The starting design is an antibody Fv that sits across a strand, a loop and neighbouring helices of its target, a NifU N-terminal domain-containing protein of the NIF iron-sulfur cluster assembly system from a Planctomycetota bacterium. All structures and binding effects here are computed rather than measured, and residues are numbered sequentially along each chain.

Target sequence: MSILDEHFRNPSNAGVLEDADLRVEVENPVCGDLLRLFIARDEEGLVRDARFQVYGCPAAIGVGSLLTEVVSGKSREEVRELDREKIEAMIGGLPDDKEHAIVLAVDALKQVDGNW

Starting design: VH: DVQLQESGPSLVKPSQTLSLTCSVTGDSITNSAWSWIRKFPGNRLEYMGYVGSFGSTSYNPSLKSRISITRDTSKNQYYLDLNSVTTEDTATYYCANLKNPYWGQGTLVTVSA VL: DIVLTQSPATLSVTPGNSVSLSCRASQSVSKYLHWYQQKSHESPRLLIKFATQLQSGIPSRFSGSGSGTDFTLSINSVETEDFGMYFCQQSGSLPLTFGGGTKLEIK

The predicted pose of the binder on its target:
């Protein structure tokens, strides 16, 4: 079972984070899929906790779940370095019909960096 | 059916703010993302950004320091503000819902002294 | 940003002949590539969505193919109403981007 399949079936960190100090939302204006990330940072600026919400397909749920685990404990610089290639490597490659989920993830990380 | 209509001034002076309104009928603007796109002389299209279903925004990084997209759900309208314009901002501006899609008719805005 | 390069920039054709228009992306957009037609003084009109899906009301002489980085719009037996600008547009990454266009004109 792939890492993405496991995250889809048993998503980590779904839901709202009430004490989030950083909230981002990306929506694909053509297909309408939507990802929210909720992040709380510690006093040193590391990601202490993360939660996600998705309105979209199972692949988007899996990627949202993976993202919350990947960013936990990371600094801004480490989050900035999470590009498409690195996310794809963590998943172990993508079927064509799941590439849109990676795009949401990458765009959400860009907004996290931009709004840090 | 869904209709979008741009309105606003056709002439703006350099350094001023270009402000446009998109009036939407036939659907609630809370149901999807709503975009602004512009077409320059010479037929180059540029995606400017959107306001989303829940009011969040996303902007083209080339415009990020100058652009603001807002909405008024009670009027079913959304707006474009582009600050500090130059003659290079002369273009036909479209509001659009890219999901279906629906496009407005476009409005030419000229930036000239 | 994903750059979409369309070729040729201008394509002159006699009505009745068939043509192909190319769009190449600087990185993969999977199937998230769309084709628009825009005639003078009109708003863009969607022809093909998701690389291959012909939109309702668009004549069957239009078709799309490709995936990833290389895409083609084909028009079999060009008609006089087909002359105008053609743009590809990607939705695989924000910001959304458009190609520079191909002008289809009468020979």
């Amino acid at each position: 079972m792939s890492i993405l399949d496991e995250h889809f079936r048993n998503p980590s960190n779904a839901g709202v984070l009430e004490d989030a100090d950083l909230r981002v939302e990306v929506e694909n204006p053509v297909c309408g899929d939507l990802l929210r990330l909720f992040i709380a940072r510690d006093e040193e600026g590391l990601v202490r906790d993360a939660r996600f919400q998705v309105y979209g397909c199972p692949a988007a749920i899996g990627v949202g779940s993976l993202l919350t685990e990947v960013v936990s404990g990371k600094s801004r610089e480490e989050v900035r370095e999470l590009d498409r290639e690195k996310i794809e490597a963590m998943i172990g490659g993508l079927p064509d019909d799941k590439e849109h989920a990676i795009v949401l993830a990458v765009d959400a990380l860009k907004q996290v960096d931009g709004n840090w | 059916d869904v209709q979008l209509q741009e309105s606003g001034p056709s002439l703006v002076k350099p350094s001023q703010t270009l402000s446009l309104t998109c009036s939407v009928t036939g659907d609630s603007i809370t149901n999807s993302a709503w975009s602004w796109i512009r077409k320059f002389p010479g037929n180059r299209l540029e995606y400017m950004g959107y306001v989303g279903s829940f009011g969040s925004t996303s902007y083209n990084p080339s415009l990020k320091s100058r652009i603001s997209i807002t909405r008024d759900t009670s009027k079913n309208q959304y707006y474009l503000d582009l600050n500090s314009v130059t003659t290079e901002d002369t273009a036909t501006y479209y509001c659009a819902n890219l999901k279906n899609p629906y496009w407005g008719q476009g409005t030419l805005v000229t930036v000239s002294a | 940003d994903i750059v979409l390069t369309q070729s040729p920039a201008t394509l002159s054709v006699t009505p009745g002949n068939s043509v192909s228009l190319s769009c190449r992306a600087s990185q993969s957009v999977s199937k998230y590539l769309h084709w628009y037609q825009q005639k003078s003084h009109e708003s863009p009109r969607l022809l093909i969505k998701f690389a291959t899906q012909l939109q309702s009301g668009i004549p069957s002489r239009f078709s799309g193919s490709g995936s990833g980085t290389d895409f083609t719009l084909s028009i079999n037996s060009v008609e006089t109403e087909d002359f105008g600008m053609y743009f590809c547009q990607q939705s695989g990454s924000l910001p959304l981007t458009f190609g520079g266009g191909t002008k289809l004109e009468i020979k």

The heavy chain covers the strands: its Tyr50, Ser53 and Ser56 hydrogen-bond to target Glu27 and Glu25, and its Phe54 rests on target Leu34 and Arg36. Both chains surround the target's Pro29 and Val30 loop, and the light chain also reaches the helical residues Glu99, His100 and Asp107. Each mutant is built on and compared with the current lead, initially this design.

Heavy-chain Lys99 to Trp, with light-chain Ser28 to Gly, gives a large predicted loss. Lys99, in CDR-H3, pairs its backbone with that of target Pro29 and touches Val30, whereas Ser28 only grazes target Glu99. The mutant has no reliable pose. A rigid indole may crowd the loop, although the edits cannot be separated.

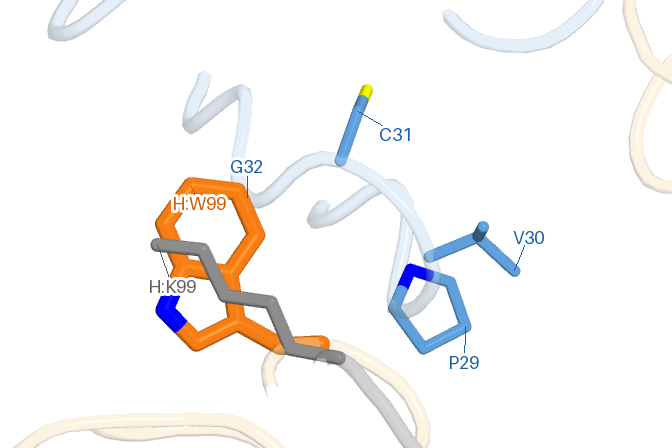
Heavy-chain Lys99 to Trp near target Pro29 to Gly32, with the old side chain gray, the new one orange and target residues blue. Here and below, any dashes link polar atoms that lie close in one sampled model; the text goes by what most predictions agree on, which may be fewer bonds.

Heavy-chain Phe54 to Tyr and Leu98 to Ile, plus light-chain Ser30 to Asn, score far below the current lead. The edits look conservative, but they add a hydroxyl to the ring lying on target Leu34, move a branch point near target Val30, and lengthen a serine that hydrogen-bonds to target Asp96 and Glu99. With no dependable placement, the cause stays open.

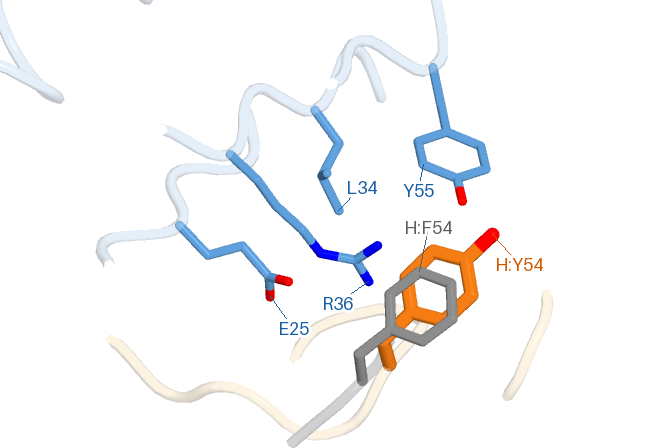
Heavy-chain Phe54 to Tyr beside target Glu25, Leu34, Arg36 and Tyr55.

With heavy-chain Tyr50 to Glu and light-chain Tyr32 to Trp, predicted binding is much weaker. The tyrosines hydrogen-bond to the backbone of target Glu27 and to target His100, respectively. The mutant's position is uncertain, but a carboxylate near the target's acidic strand could be repelled, and tryptophan may be too bulky by the histidine.

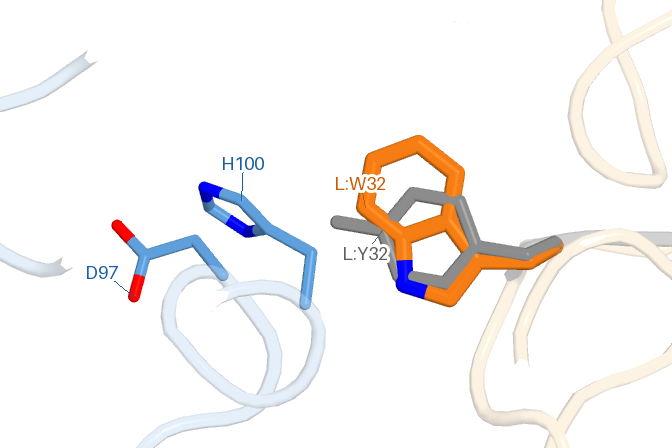
Light-chain Tyr32 to Trp, overlaid on the earlier pose, with target Asp97 and His100.

A mutant combining heavy-chain Leu98 to Val with light-chain Tyr32 to Ile and Phe50 to Ile is predicted to bind far worse. Rings that meet target His100 and Val30 give way to smaller, beta-branched side chains, and the leucine near the loop shrinks too. Lost packing is plausible, but no trustworthy structure emerges to show it.

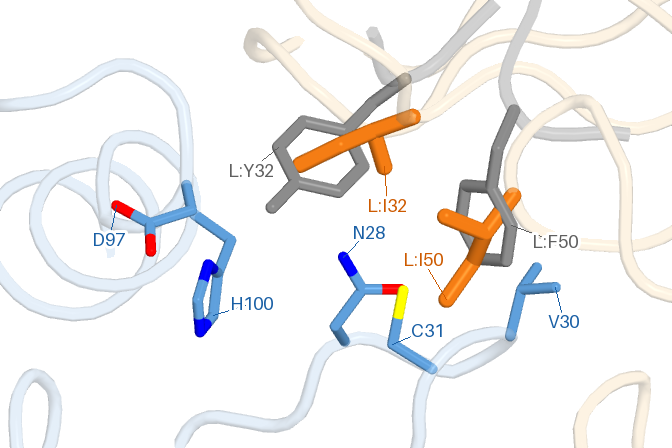
Light-chain Tyr32 to Ile and Phe50 to Ile around target Asn28, Val30, Cys31, Asp97 and His100.

Heavy-chain Lys99 to Val, on its own, is predicted to destabilize the complex. Valine still touches target Val30, but the backbone hydrogen bond to Pro29 disappears, suggesting that the side chain influences how the main chain sits. Light-chain Ser91 and Leu94 also lose hydrogen bonds, and new contacts from heavy-chain Leu98 and light-chain Lys49 to target Val30 do not compensate.

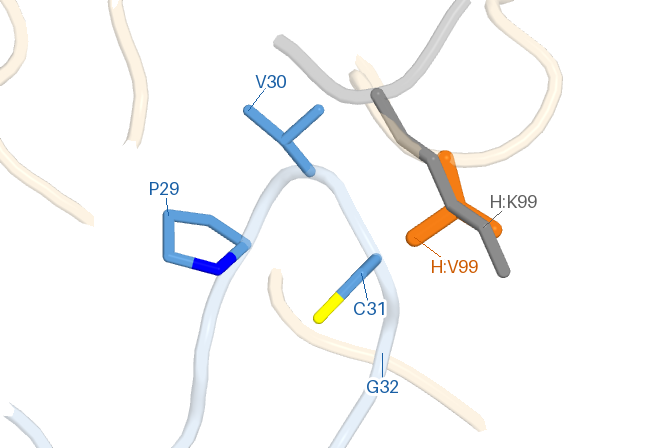
Heavy-chain Lys99 to Val next to target Pro29, Val30, Cys31 and Gly32.

Heavy-chain Ser35 to Phe brings a large predicted loss. This CDR-H1 serine only brushes target Pro29, and the mutant cannot be placed with confidence. A light contact need not mean spare room: the ring probably takes space that the proline or neighbouring antibody residues need.

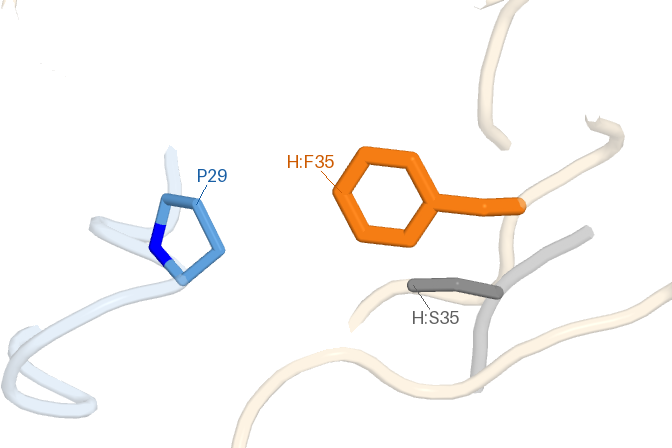
Heavy-chain Ser35 to Phe with target Pro29.

Light-chain Tyr32 to Leu is predicted to bind better. This CDR-L1 position gives up its hydrogen bond to target His100 and packs against both Glu99 and His100. Heavy-chain Lys99 now reaches target Cys31 and light-chain Lys31 meets target Asp96, so the smaller side chain may let the surfaces settle together. Light-chain Ser91 and Leu94 again lose their hydrogen bonds, which therefore seem dispensable. This mutant becomes the current lead.

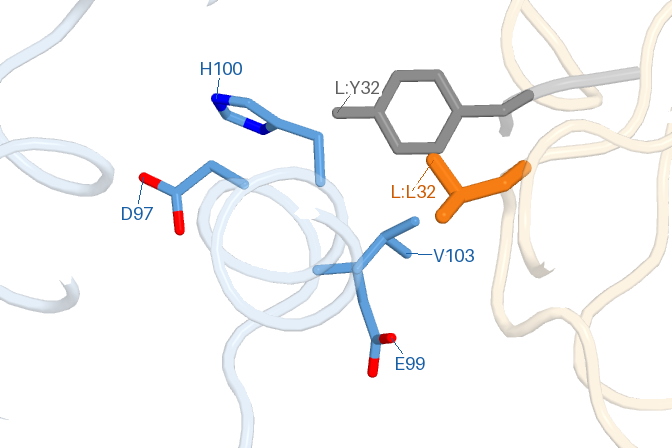
Light-chain Tyr32 to Leu among target Asp97, Glu99, His100 and Val103.

Heavy-chain Gly52 to Pro makes predicted binding much weaker. The glycine lies at the edge of target Glu27, just before the hydrogen-bonding heavy-chain Ser53. No credible pose remains to inspect, but proline restricts the backbone and could distort this part of CDR-H2.

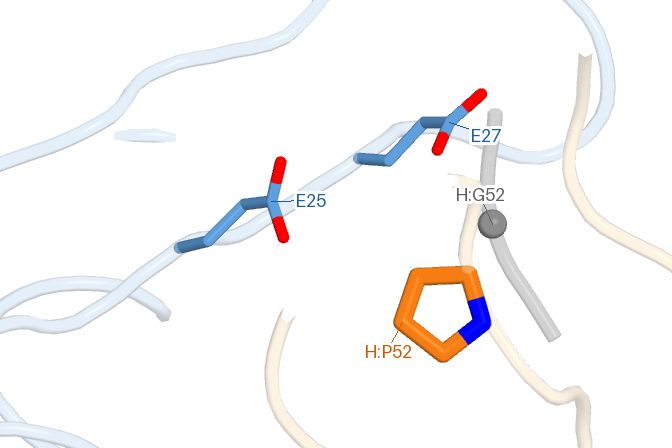
Heavy-chain Gly52 to Pro near target Glu25 and Glu27.

Light-chain Gly92 to Ser and Leu94 to Lys, both in CDR-L3, give a predicted gain. Serine adds a hydrogen bond to target Arg84. Lysine keeps leucine's packing against target Asp107, adds a salt bridge to it, and hydrogen-bonds to the backbone of target Glu27, while heavy-chain Ser56 loses its packing on target Glu25. A long cationic side chain suits this acidic patch, though either edit could contribute. Both enter the current lead.

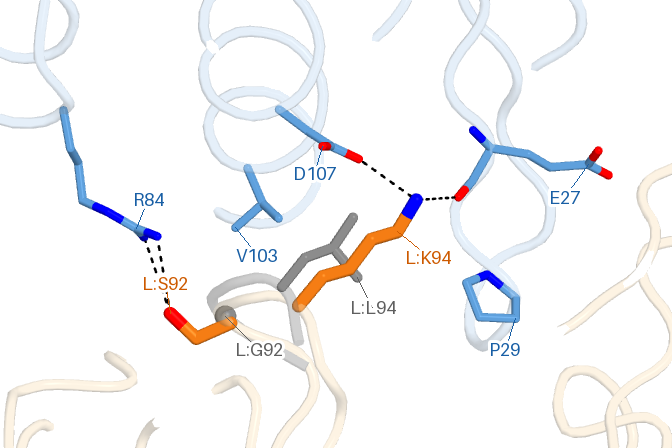
Light-chain Leu94 to Lys and Gly92 to Ser with target Glu27, Pro29, Arg84, Val103 and Asp107.

Heavy-chain Ser53 to Thr, together with light-chain Val29 to Ile and Ser92 to Gly, scores above the current lead. Threonine preserves serine's hydrogen bonds to target Glu27, neither residue at light-chain 29 steadily touches the target, and restoring glycine removes the bond to target Arg84. The contacts do not explain the gain, but they suggest that the Arg84 bond is optional. All three edits are carried forward.

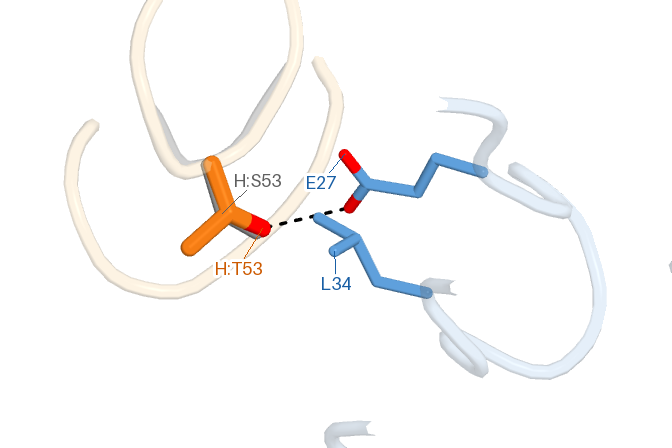
Heavy-chain Ser53 to Thr beside target Glu27 and Leu34.

Heavy-chain Thr53 to Ser, with light-chain Leu32 to Phe and Lys94 to Leu, is predicted to bind worse. Serine still bonds to target Glu27, and phenylalanine spreads over target Glu99, His100 and Val103. Leu94 makes backbone hydrogen bonds to target Asp107 and Lys110 but forfeits the salt bridge and lysine's link to Glu27. Heavy-chain Leu98 also leaves target Val30, while light-chain Phe50 and Leu96 gain contact with the loop. The lost charge pairing may outweigh the added packing, though it is not tested alone.

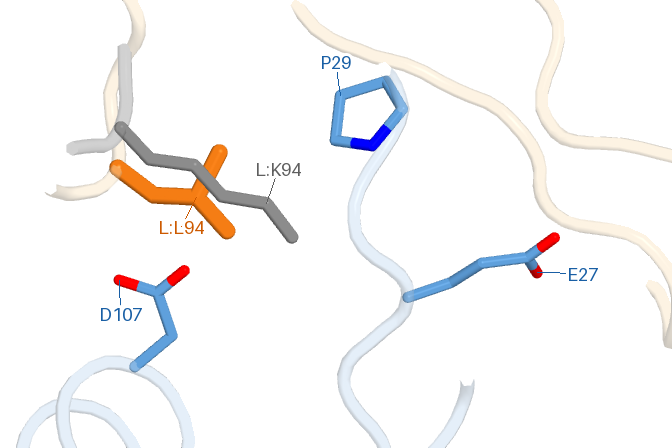
Light-chain Lys94 to Leu with target Glu27, Pro29 and Asp107.

Heavy-chain Tyr50 to Arg is predicted to destabilize the complex severely, leaving no reliable pose. Positive charge might seem apt beside target Glu25 and Glu27. However, the tyrosine bonds to Glu27's backbone and lays its ring against that residue and Pro29, a fit that flexible arginine presumably cannot reproduce.

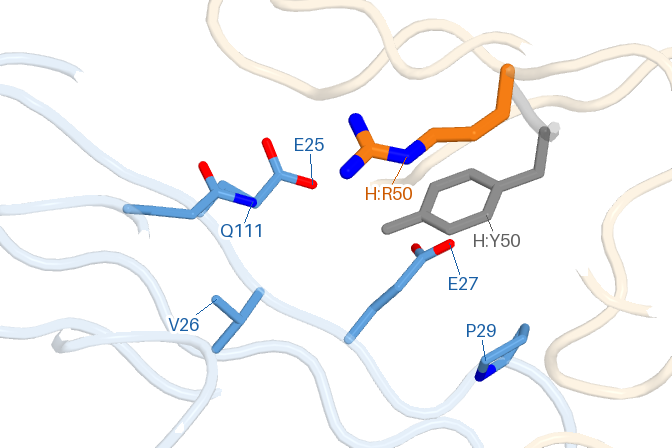
Heavy-chain Tyr50 to Arg near target Glu25, Val26, Glu27, Pro29 and Gln111.

Heavy-chain Tyr50 to Trp, paired with light-chain Lys49 to Phe, scores far below the current lead. Tryptophan keeps the packing on target Glu27 and Pro29 but not the hydrogen bond. At framework position 49, phenylalanine cannot replace lysine's bond to the backbone of target Val30. Heavy-chain Ala33 and light-chain His34 and Lys94 also lose contacts with this stretch, although heavy-chain Lys99 gains target Gly32. Hydrophobic bulk appears a poor substitute for these polar anchors.

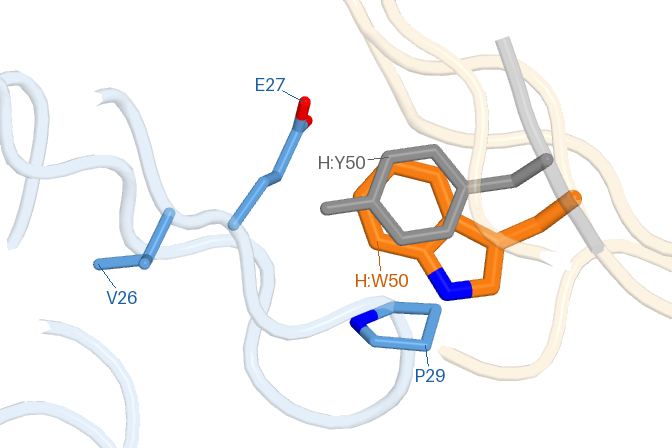
Heavy-chain Tyr50 to Trp against target Val26, Glu27 and Pro29.

For heavy-chain Thr53 to Ser and Ser58 to Asp, with light-chain Lys94 to Leu, the predicted loss is large. Serine keeps the bonds to target Glu27, and Asp58 merely skims target Gln111. Leucine reaches target Lys110 through a backbone hydrogen bond, but again surrenders the Asp107 salt bridge and the Glu27 link. Removing a positive charge while adding a negative one probably suits this acidic surface poorly.

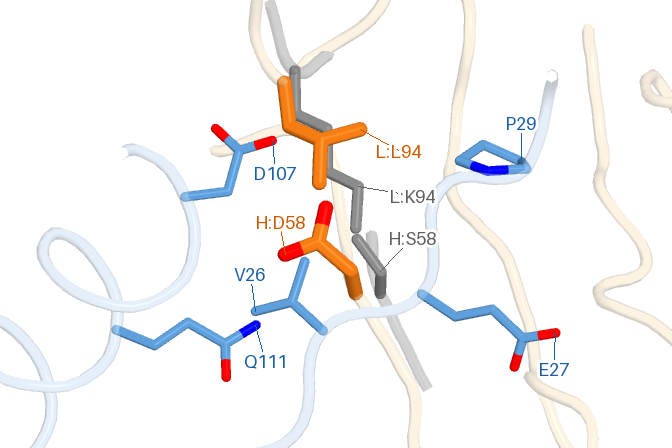
Light-chain Lys94 to Leu and heavy-chain Ser58 to Asp with target Val26, Glu27, Pro29, Asp107 and Gln111.

Heavy-chain Phe54 to Leu, Leu98 to Tyr and Lys99 to Phe give much weaker predicted binding. They remove the ring covering target Leu34, Arg36 and Tyr55 and put aromatics where CDR-H3 meets target Pro29, Val30 and Cys31. Crowding is possible, but the pose is too uncertain to single out an edit.

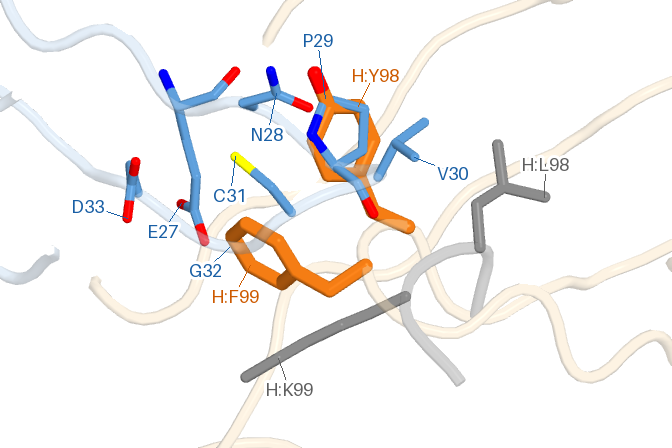
Heavy-chain Lys99 to Phe and Leu98 to Tyr, overlaid on the earlier pose, with target Glu27 to Asp33.

The best design overall carries heavy-chain Ser53 to Thr and light-chain Val29 to Ile, Tyr32 to Leu and Leu94 to Lys. It is predicted to bind far better than the start, with a confidently modelled interface.

Final design: VH: DVQLQESGPSLVKPSQTLSLTCSVTGDSITNSAWSWIRKFPGNRLEYMGYVGTFGSTSYNPSLKSRISITRDTSKNQYYLDLNSVTTEDTATYYCANLKNPYWGQGTLVTVSA VL: DIVLTQSPATLSVTPGNSVSLSCRASQSISKLLHWYQQKSHESPRLLIKFATQLQSGIPSRFSGSGSGTDFTLSINSVETEDFGMYFCQQSGSKPLTFGGGTKLEIK

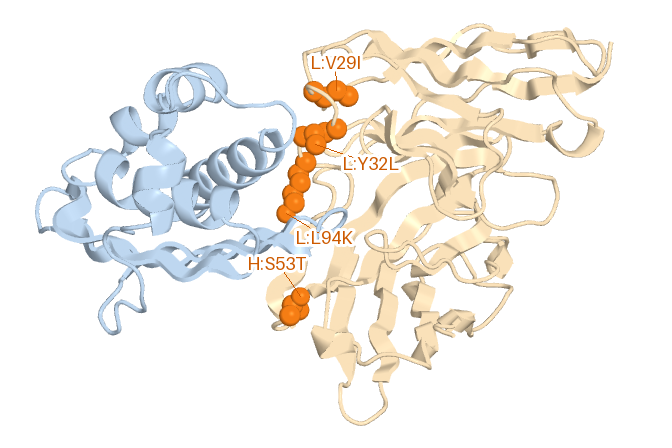
The whole final complex, with the target pale blue, the binder pale orange and side chains that differ from the start as orange spheres.

The predictions favor a binder that grips the target from Glu27 to Cys31 with close packing and hydrogen bonds to its backbone. On the heavy chain, that means tyrosine at 50, a small hydroxyl side chain at 53 and lysine at 99, with Phe54 retained over the adjoining strands. On the light chain, they favor leucine over tyrosine at 32, against target His100, and designs with lysines at 49 and 94, the latter pairing with target Asp107. They disfavor bulk at heavy-chain 35 and proline at heavy-chain 52. Less certainly, because those edits came in combinations, they argue against aromatics in CDR-H3 positions 98 and 99 and added negative charge near the target's acidic residues.